Scientist: The target is adenosine deaminase from Cyclophyllidea: MKFNEGRRGVELHIHLDGAFRPSTVFKFAKLRGFPVPGANENEFENHLIVKQPNSLASFLKTFDYLLPPIAGSAEAIAQTTLDFLEDCVNKAGLCYVEPRFSPQLLQGTTLSADEVTKTVLDALERSSQKFDIQYRAILCTMRQNPEWSDEVLSLAKAYQPHGIVAVDVAGELLLDTVFG

The starting minibinder is: MVFVIRDELRGLYAIVEYDEETGDARIVIVPEDDLDEPREDVRTRAPNFLEALREGMRLLLGQ

Co-folded model of the target and the binder:
Amino acid sequence: MKFNEGRRGVELHIHLDGAFRPSTVFKFAKLRGFPVPGANENEFENHLIVKQPNSLASFLKTFDYLLPPIAGSAEAIAQTTLDFLEDCVNKAGLCYVEPRFSPQLLQGTTLSADEVTKTVLDALERSSQKFDIQYRAILCTMRQNPEWSDEVLSLAKAYQPHGIVAVDVAGELLLDTVFG
Amino acid sequence: MVFVIRDELRGLYAIVEYDEETGDARIVIVPEDDLDEPREDVRTRAPNFLEALREGMRLLLGQ
């Protein structure tokens, strides 16, 4: 019996680099020596819960706590990609998803944007087969980083045969003044 | 060849069509919720597909 039989859910626009599983982030933070709030996974996860509606607080947690433990590690990037598709199937009941990610946000100091893109696409392909879910990936450039656009377009062209279907311009110009 | 660039903030697409044999490009800027009402429909020439994509990005972000 195929895993996705009876699933009909479709999600077209999910930010992979904003949907990290807290337990995975905590694991890699400890392995890699990045500070996170909380002495254990439960305390860390509780810190991530926003008690008031506040998209600014949610955005800041991504950049302060969730990205650093993952960025620059091909192993961490591959694991978060697997986690993402697992959750799409098991928690959301999806049979198709269009994950979005910014290669430059995941580079850290050790990976090129090309290495990030390949790592994510390889992990998506392996994980999509494992969980029997279809995908088409979207590369993001960030509006506040206009210098990233040429590289993202070049990567999207190069990886189009391997599952990239579009480029998306993410970010808010007004939010740059809040985060800057 | 056809490629889509999306501006998430403004809800716009740039649909970039490029003919490698002629160097002709067509770039359509269109709201994602109203595909029949393009804001721009530009025909131009580009030396390759990547340059057509760069022009599409420039037009999109200039909205």

Colleague: All the structures and effects on binding here are computed predictions, not measurements.

Scientist: Is binding lower or higher after the binder substitutions Glu8→Asp, Leu9→Met, Leu50→Phe and Met57→Asp?

Colleague: Lower, as predicted, so the starting design remains the template. In the binder's loop, Glu8 forms a salt bridge with target Arg100, and Leu9 rests against Arg143. On its helix, Leu50 meets target Leu153, Ser154 and Lys157, while Met57 meets Ser149, Leu153 and Val169. The candidate has no reliable placement. A charge at the largely hydrophobic site of Met57 could be costly, but no substitution is isolated.

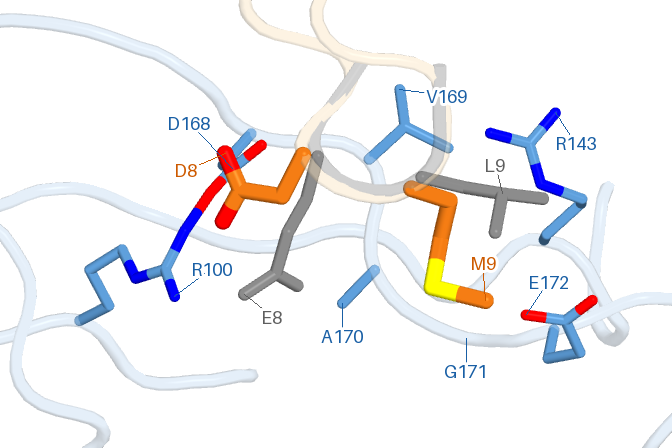
Glu8→Asp and Leu9→Met overlaid on the template's pose near target Arg100 and Arg143, with old side chains gray, new ones orange and target residues blue. Each close-up shows one of several predicted models, with close polar atoms joined by dashes; the discussion ignores those that don't recur across predictions.

Scientist: Tighter or looser binding after Asp7→Tyr, Glu8→Ala, Phe49→Tyr and Leu50→Glu?

Colleague: Looser in the model, with no dependable pose. Binder Asp7 and Glu8 lose the charges that pair with target Arg143 and Arg100, while Phe49 and Leu50, both against target Lys157, become more polar. Either change might contribute.

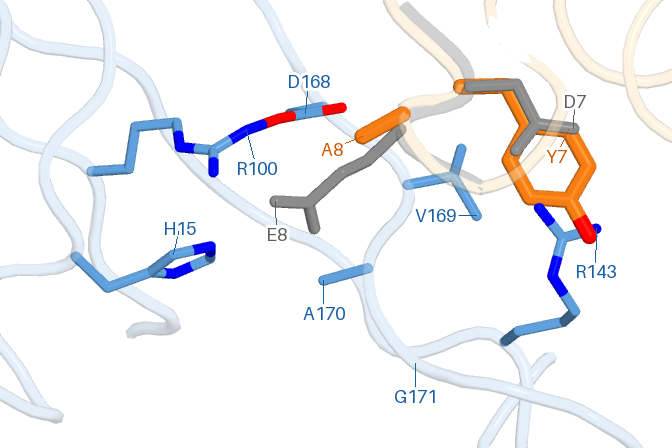
Asp7→Tyr and Glu8→Ala overlaid on the template's pose near target Arg100 and Arg143.

Scientist: Is binding preserved in the Leu50→Met variant?

Colleague: No, predicted binding is reduced, and the binder's position becomes uncertain. Methionine is hydrophobic too, so I infer that leucine's branched shape better suits the target helix around Leu153 and Ser154.

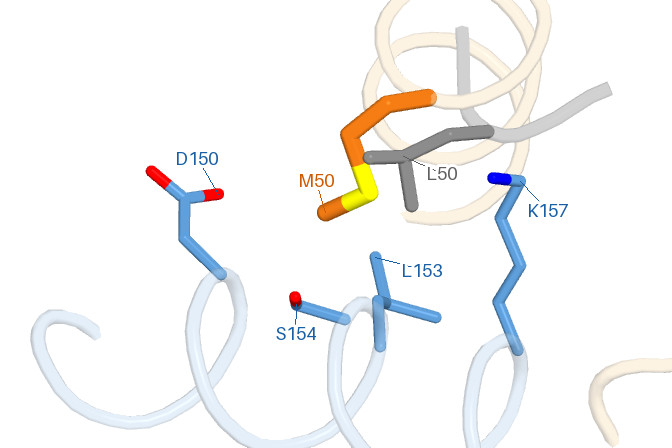
Leu50→Met beside target Leu153, Ser154 and Lys157.

Scientist: Is binding impaired by Arg6→Val, Glu8→Tyr, Arg10→Trp and Met57→Val?

Colleague: Yes, the prediction is impaired binding, without a trustworthy pose. Binder Arg6 and Arg10 lie near the like charges of target Arg100 and Arg143, so replacing them could relieve repulsion. But the salt bridges from Arg6 to target Asp168 and from Glu8 to Arg100 go too, and position 57 gets shorter. These effects can't be separated.

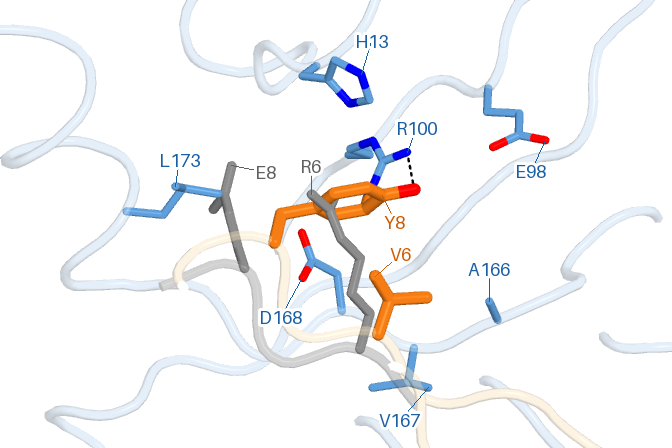
Arg6→Val and Glu8→Tyr near target Arg100 and Asp168.

Scientist: Say what Ile5→Leu, Leu9→Met, Leu50→Val and Leu60→Phe do to the interaction.

Colleague: They're predicted to loosen it. In the template, Ile5 sits against target Val167, and Leu60 only grazes Val169. All the replacements are hydrophobic, so shape may matter, but there's no credible pose to show where. The template stays.

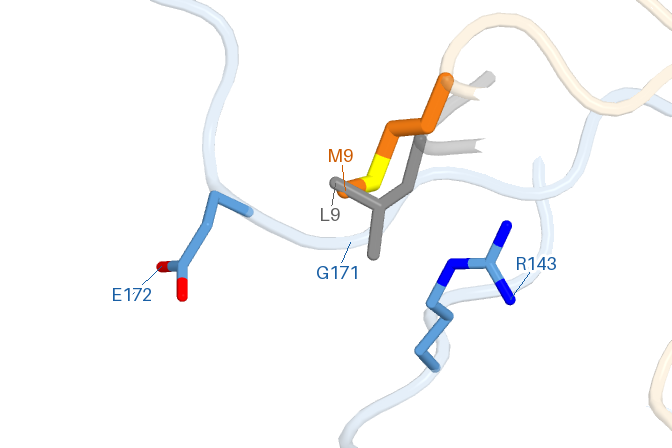
Leu9→Met near target Arg143, Gly171 and Glu172.

Scientist: Is binding lower or higher after Arg6→Ser?

Colleague: Higher in the prediction, and this becomes the template. Serine keeps the backbone hydrogen bonds that pair the binder's first strand with target Val167 and Val169. It trades the Asp168 salt bridge for a hydrogen bond, and also bonds to Val167's backbone. A small neutral residue probably helps by serving Asp168 without repelling Arg100. Nearby, binder Glu8 gains contact with target His13, and Leu9 leaves Arg143.

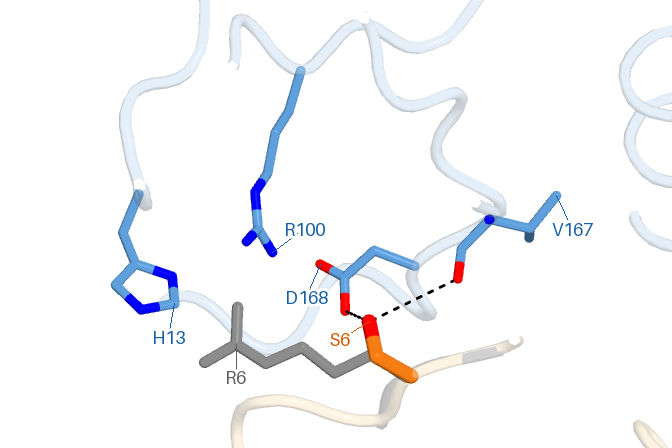
Arg6→Ser among target Arg100, Val167 and Asp168.

Scientist: Tighter or looser after Val4→Leu, Leu9→Ile, Leu50→Lys and Leu61→Trp?

Colleague: Much looser, by the prediction, and no pose is reliable. In the template, Val4 pairs with target Val167 through its backbone, Leu9 touches Gly171, and Leu61 touches Val169. Tryptophan might crowd that last site, or Lys50 might be repelled by target Lys157.

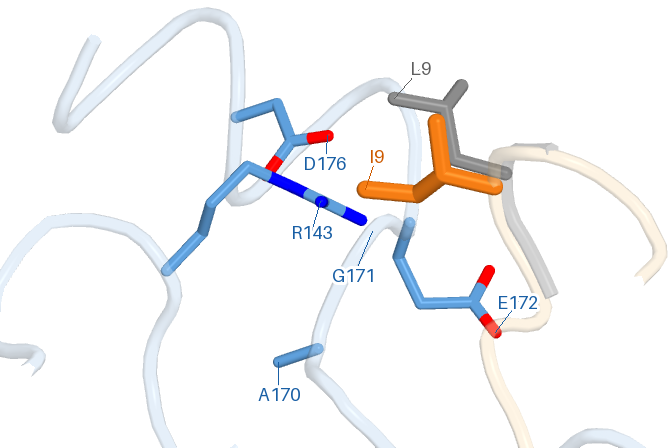
Leu9→Ile overlaid on the template's pose near target Gly171 and Glu172.

Scientist: Is binding preserved with Met57→Trp?

Colleague: No, it's expected to fall sharply, with no clear placement. Binder Met57 lies against target Leu153 and Val169. Tryptophan's rigid double ring is probably too bulky there.

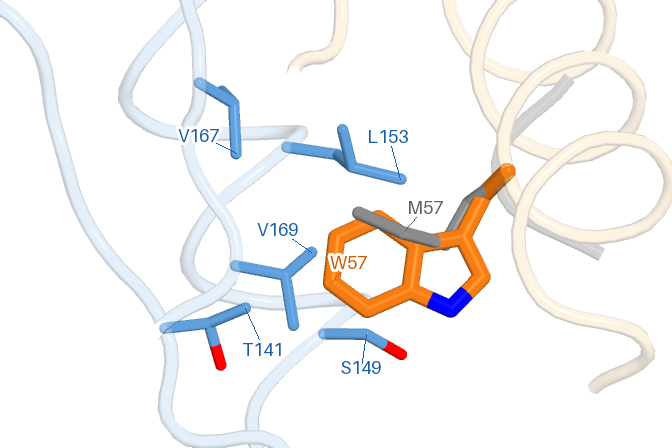
Met57→Trp near target Leu153 and Val169.

Scientist: Is binding impaired by Ile5→Ala, Asp7→Glu, Leu50→Ile and Arg54→Glu?

Colleague: Yes, severely in the model, which can't settle on a pose. Binder Arg54 forms a salt bridge with target Asp150, so glutamate could turn attraction into repulsion. Alanine also removes most of the Ile5 side chain that meets target Leu153 and Val167. Neither can be singled out.

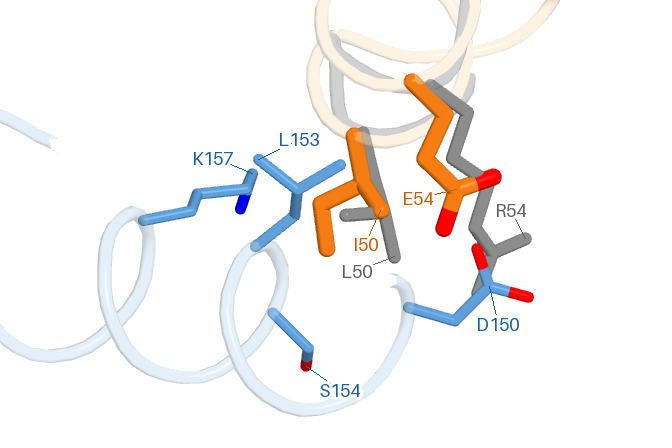
Leu50→Ile and Arg54→Glu overlaid on the template's pose near target Asp150 and Leu153.

Scientist: Say what Val2→Tyr does to the interaction.

Colleague: Nothing notable; the predicted interaction holds, and the template keeps valine. Val2 just brushes target Gln160, whereas Tyr2 hydrogen-bonds to it through the backbone, which needs no particular side chain.

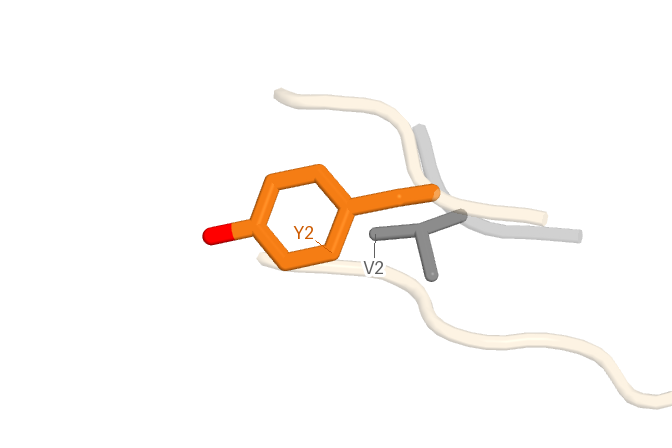
Val2→Tyr, with no target residue close enough to be drawn.

Scientist: Is binding lower or higher after Ser6→Trp?

Colleague: Predicted to be far lower, with no dependable placement. Tryptophan lacks the hydroxyl that bonds to target Val167 and Asp168. Since arginine also fares worse than serine, this site seems to favor something small.

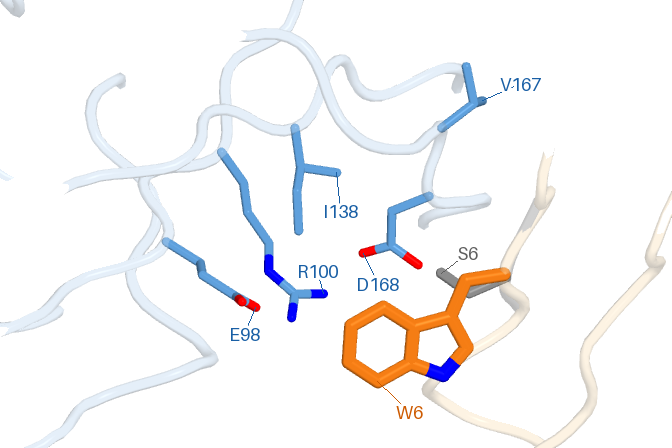
Ser6→Trp near target Arg100, Val167 and Asp168.

Scientist: Tighter or looser after Leu9→Tyr, Phe49→Tyr, Leu50→Ile and Leu61→Ile?

Colleague: Looser, as modelled. Tyr49 keeps the contact with target Lys157, but Tyr9 leaves Gly171 and only skims Arg143. Ile61 hardly reaches Val169, and both Ile50 and the unchanged Ile5 lose target Leu153. Thinner hydrophobic packing plausibly explains the decline.

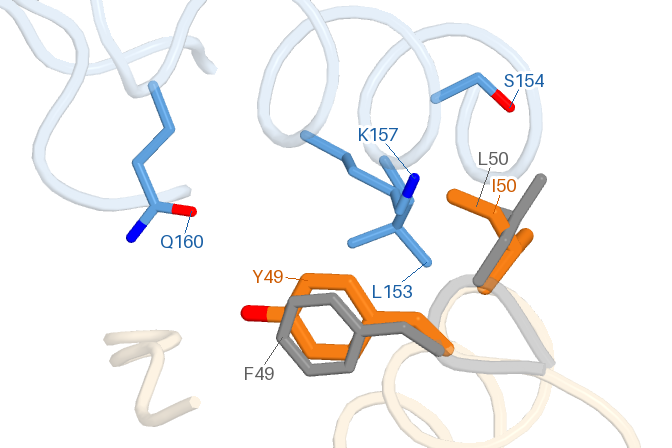
Phe49→Tyr and Leu50→Ile near target Leu153, Ser154 and Lys157.

Scientist: Is binding preserved with Ser6→Pro, Leu9→Met, Leu50→Val and Arg54→Gly?

Colleague: No, predicted binding is greatly reduced and the pose is unresolved. Proline lacks the backbone NH used in strand pairing, while glycine removes the bridge to target Asp150 and may destabilize the binder's helix. Either could contribute.

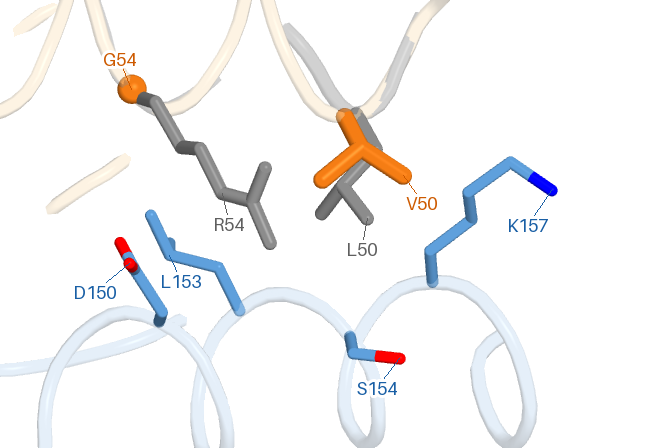
Leu50→Val and Arg54→Gly overlaid on the template's pose near target Asp150 and Leu153.

Scientist: Is binding impaired by Phe3→Met?

Colleague: Not at all; it's predicted to be greatly enhanced, and this becomes the template. On the binder's first strand, Phe3 touches target Ala156, Gln160, Val165, Ala166 and Val167. Methionine keeps Ala156, Gln160 and Ala166 and gives up the valines, so contacts alone don't explain the gain. Perhaps a flexible chain fits between the target's helix and strand better than a ring.

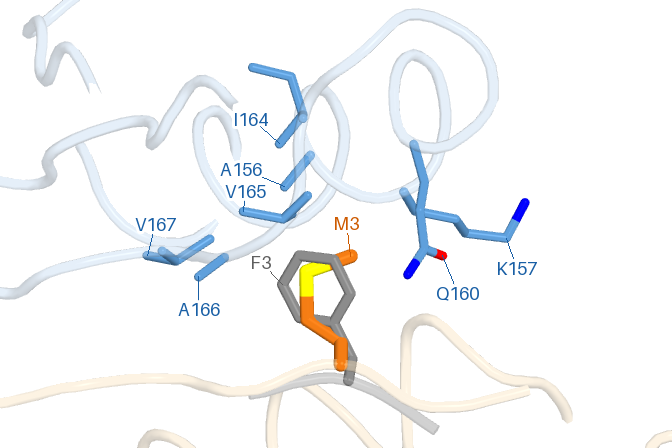
Phe3→Met among target Ala156, Gln160 and Ala166.

Scientist: Say what Met1→Gly, Val2→Arg, Leu9→Arg and Met57→Leu do to the interaction.

Colleague: They tighten it in the prediction, and all carry into the template. Position 1 makes no lasting contact either way, and Arg2 keeps a backbone bond to target Gln160 that Val2 now makes. Leu9, by this point against target Glu172 and Leu173, becomes an arginine that forms a salt bridge with Glu172. Leu57 keeps target Leu153 but loses Val169, and Ile5 loses Leu153. The new bridge is a plausible reason for the gain, though it isn't isolated.

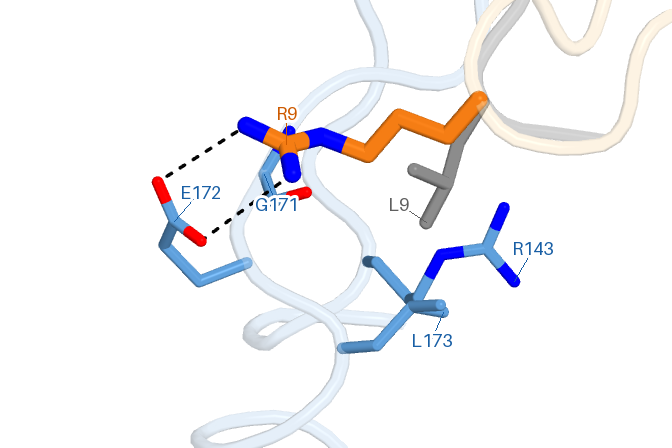
Leu9→Arg near target Glu172 and Leu173.

Scientist: Is binding lower or higher after Val4→Ile?

Colleague: Neither; it's computed to be essentially the same, so valine stays. Both residues hydrogen-bond to target Val167 through the backbone, which probably makes the extra carbon unimportant.

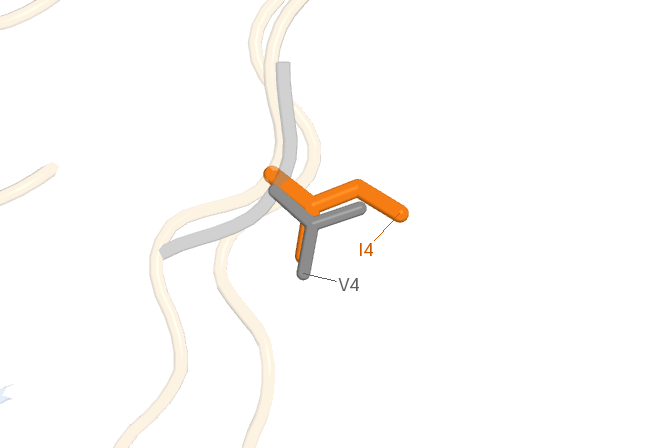
Val4→Ile, with no target residue close enough to be drawn.

Scientist: Which design comes out best overall?

Colleague: The template carrying Met1→Gly, Val2→Arg, Phe3→Met, Arg6→Ser, Leu9→Arg and Met57→Leu. It has a confidently modelled interface and is predicted to bind far better than the start. Its sequence is: GRMVISDERRGLYAIVEYDEETGDARIVIVPEDDLDEPREDVRTRAPNFLEALREGLRLLLGQ

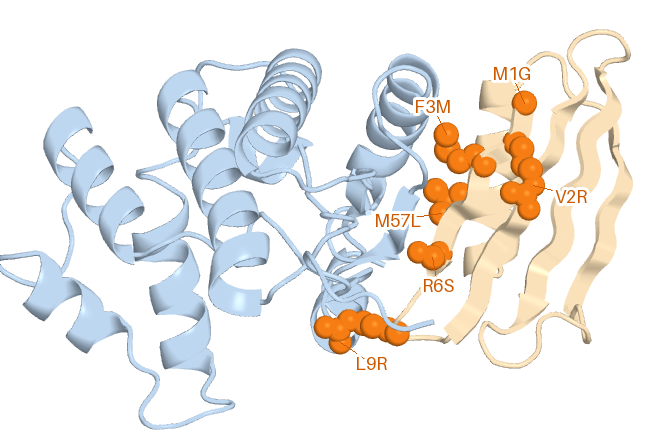
The final complex, with the target pale blue, the binder pale orange and side chains that differ from the start as orange spheres.

Scientist: What does this target want from a binder?

Colleague: The predictions favor a strand that pairs, through binder positions 4 and 6, with the backbone of target Val167 and Val169. The clearest preferences are flexible methionine at 3, against target Ala156 and Gln160, and small, polar serine at 6, beside Asp168. Positions 2 and 4 bond through their backbones and tolerate the replacements tried.

The favored designs also match charges: binder Asp7 with target Arg143, Glu8 with Arg100, Arg9 with Glu172 and Arg54 with Asp150, although none of these pairs is tested alone. Hydrophobic packing comes from binder Ile5 against target Val167, Phe49 against Lys157, leucines 50, 53 and 57 around Leu153, and Leu61 against Val169.

The predictions argue against tryptophan at 6 or 57 and methionine at 50. On the weaker evidence of combined substitutions, they also discourage other replacements of Leu50, proline in the pairing strand and removing the matched charges.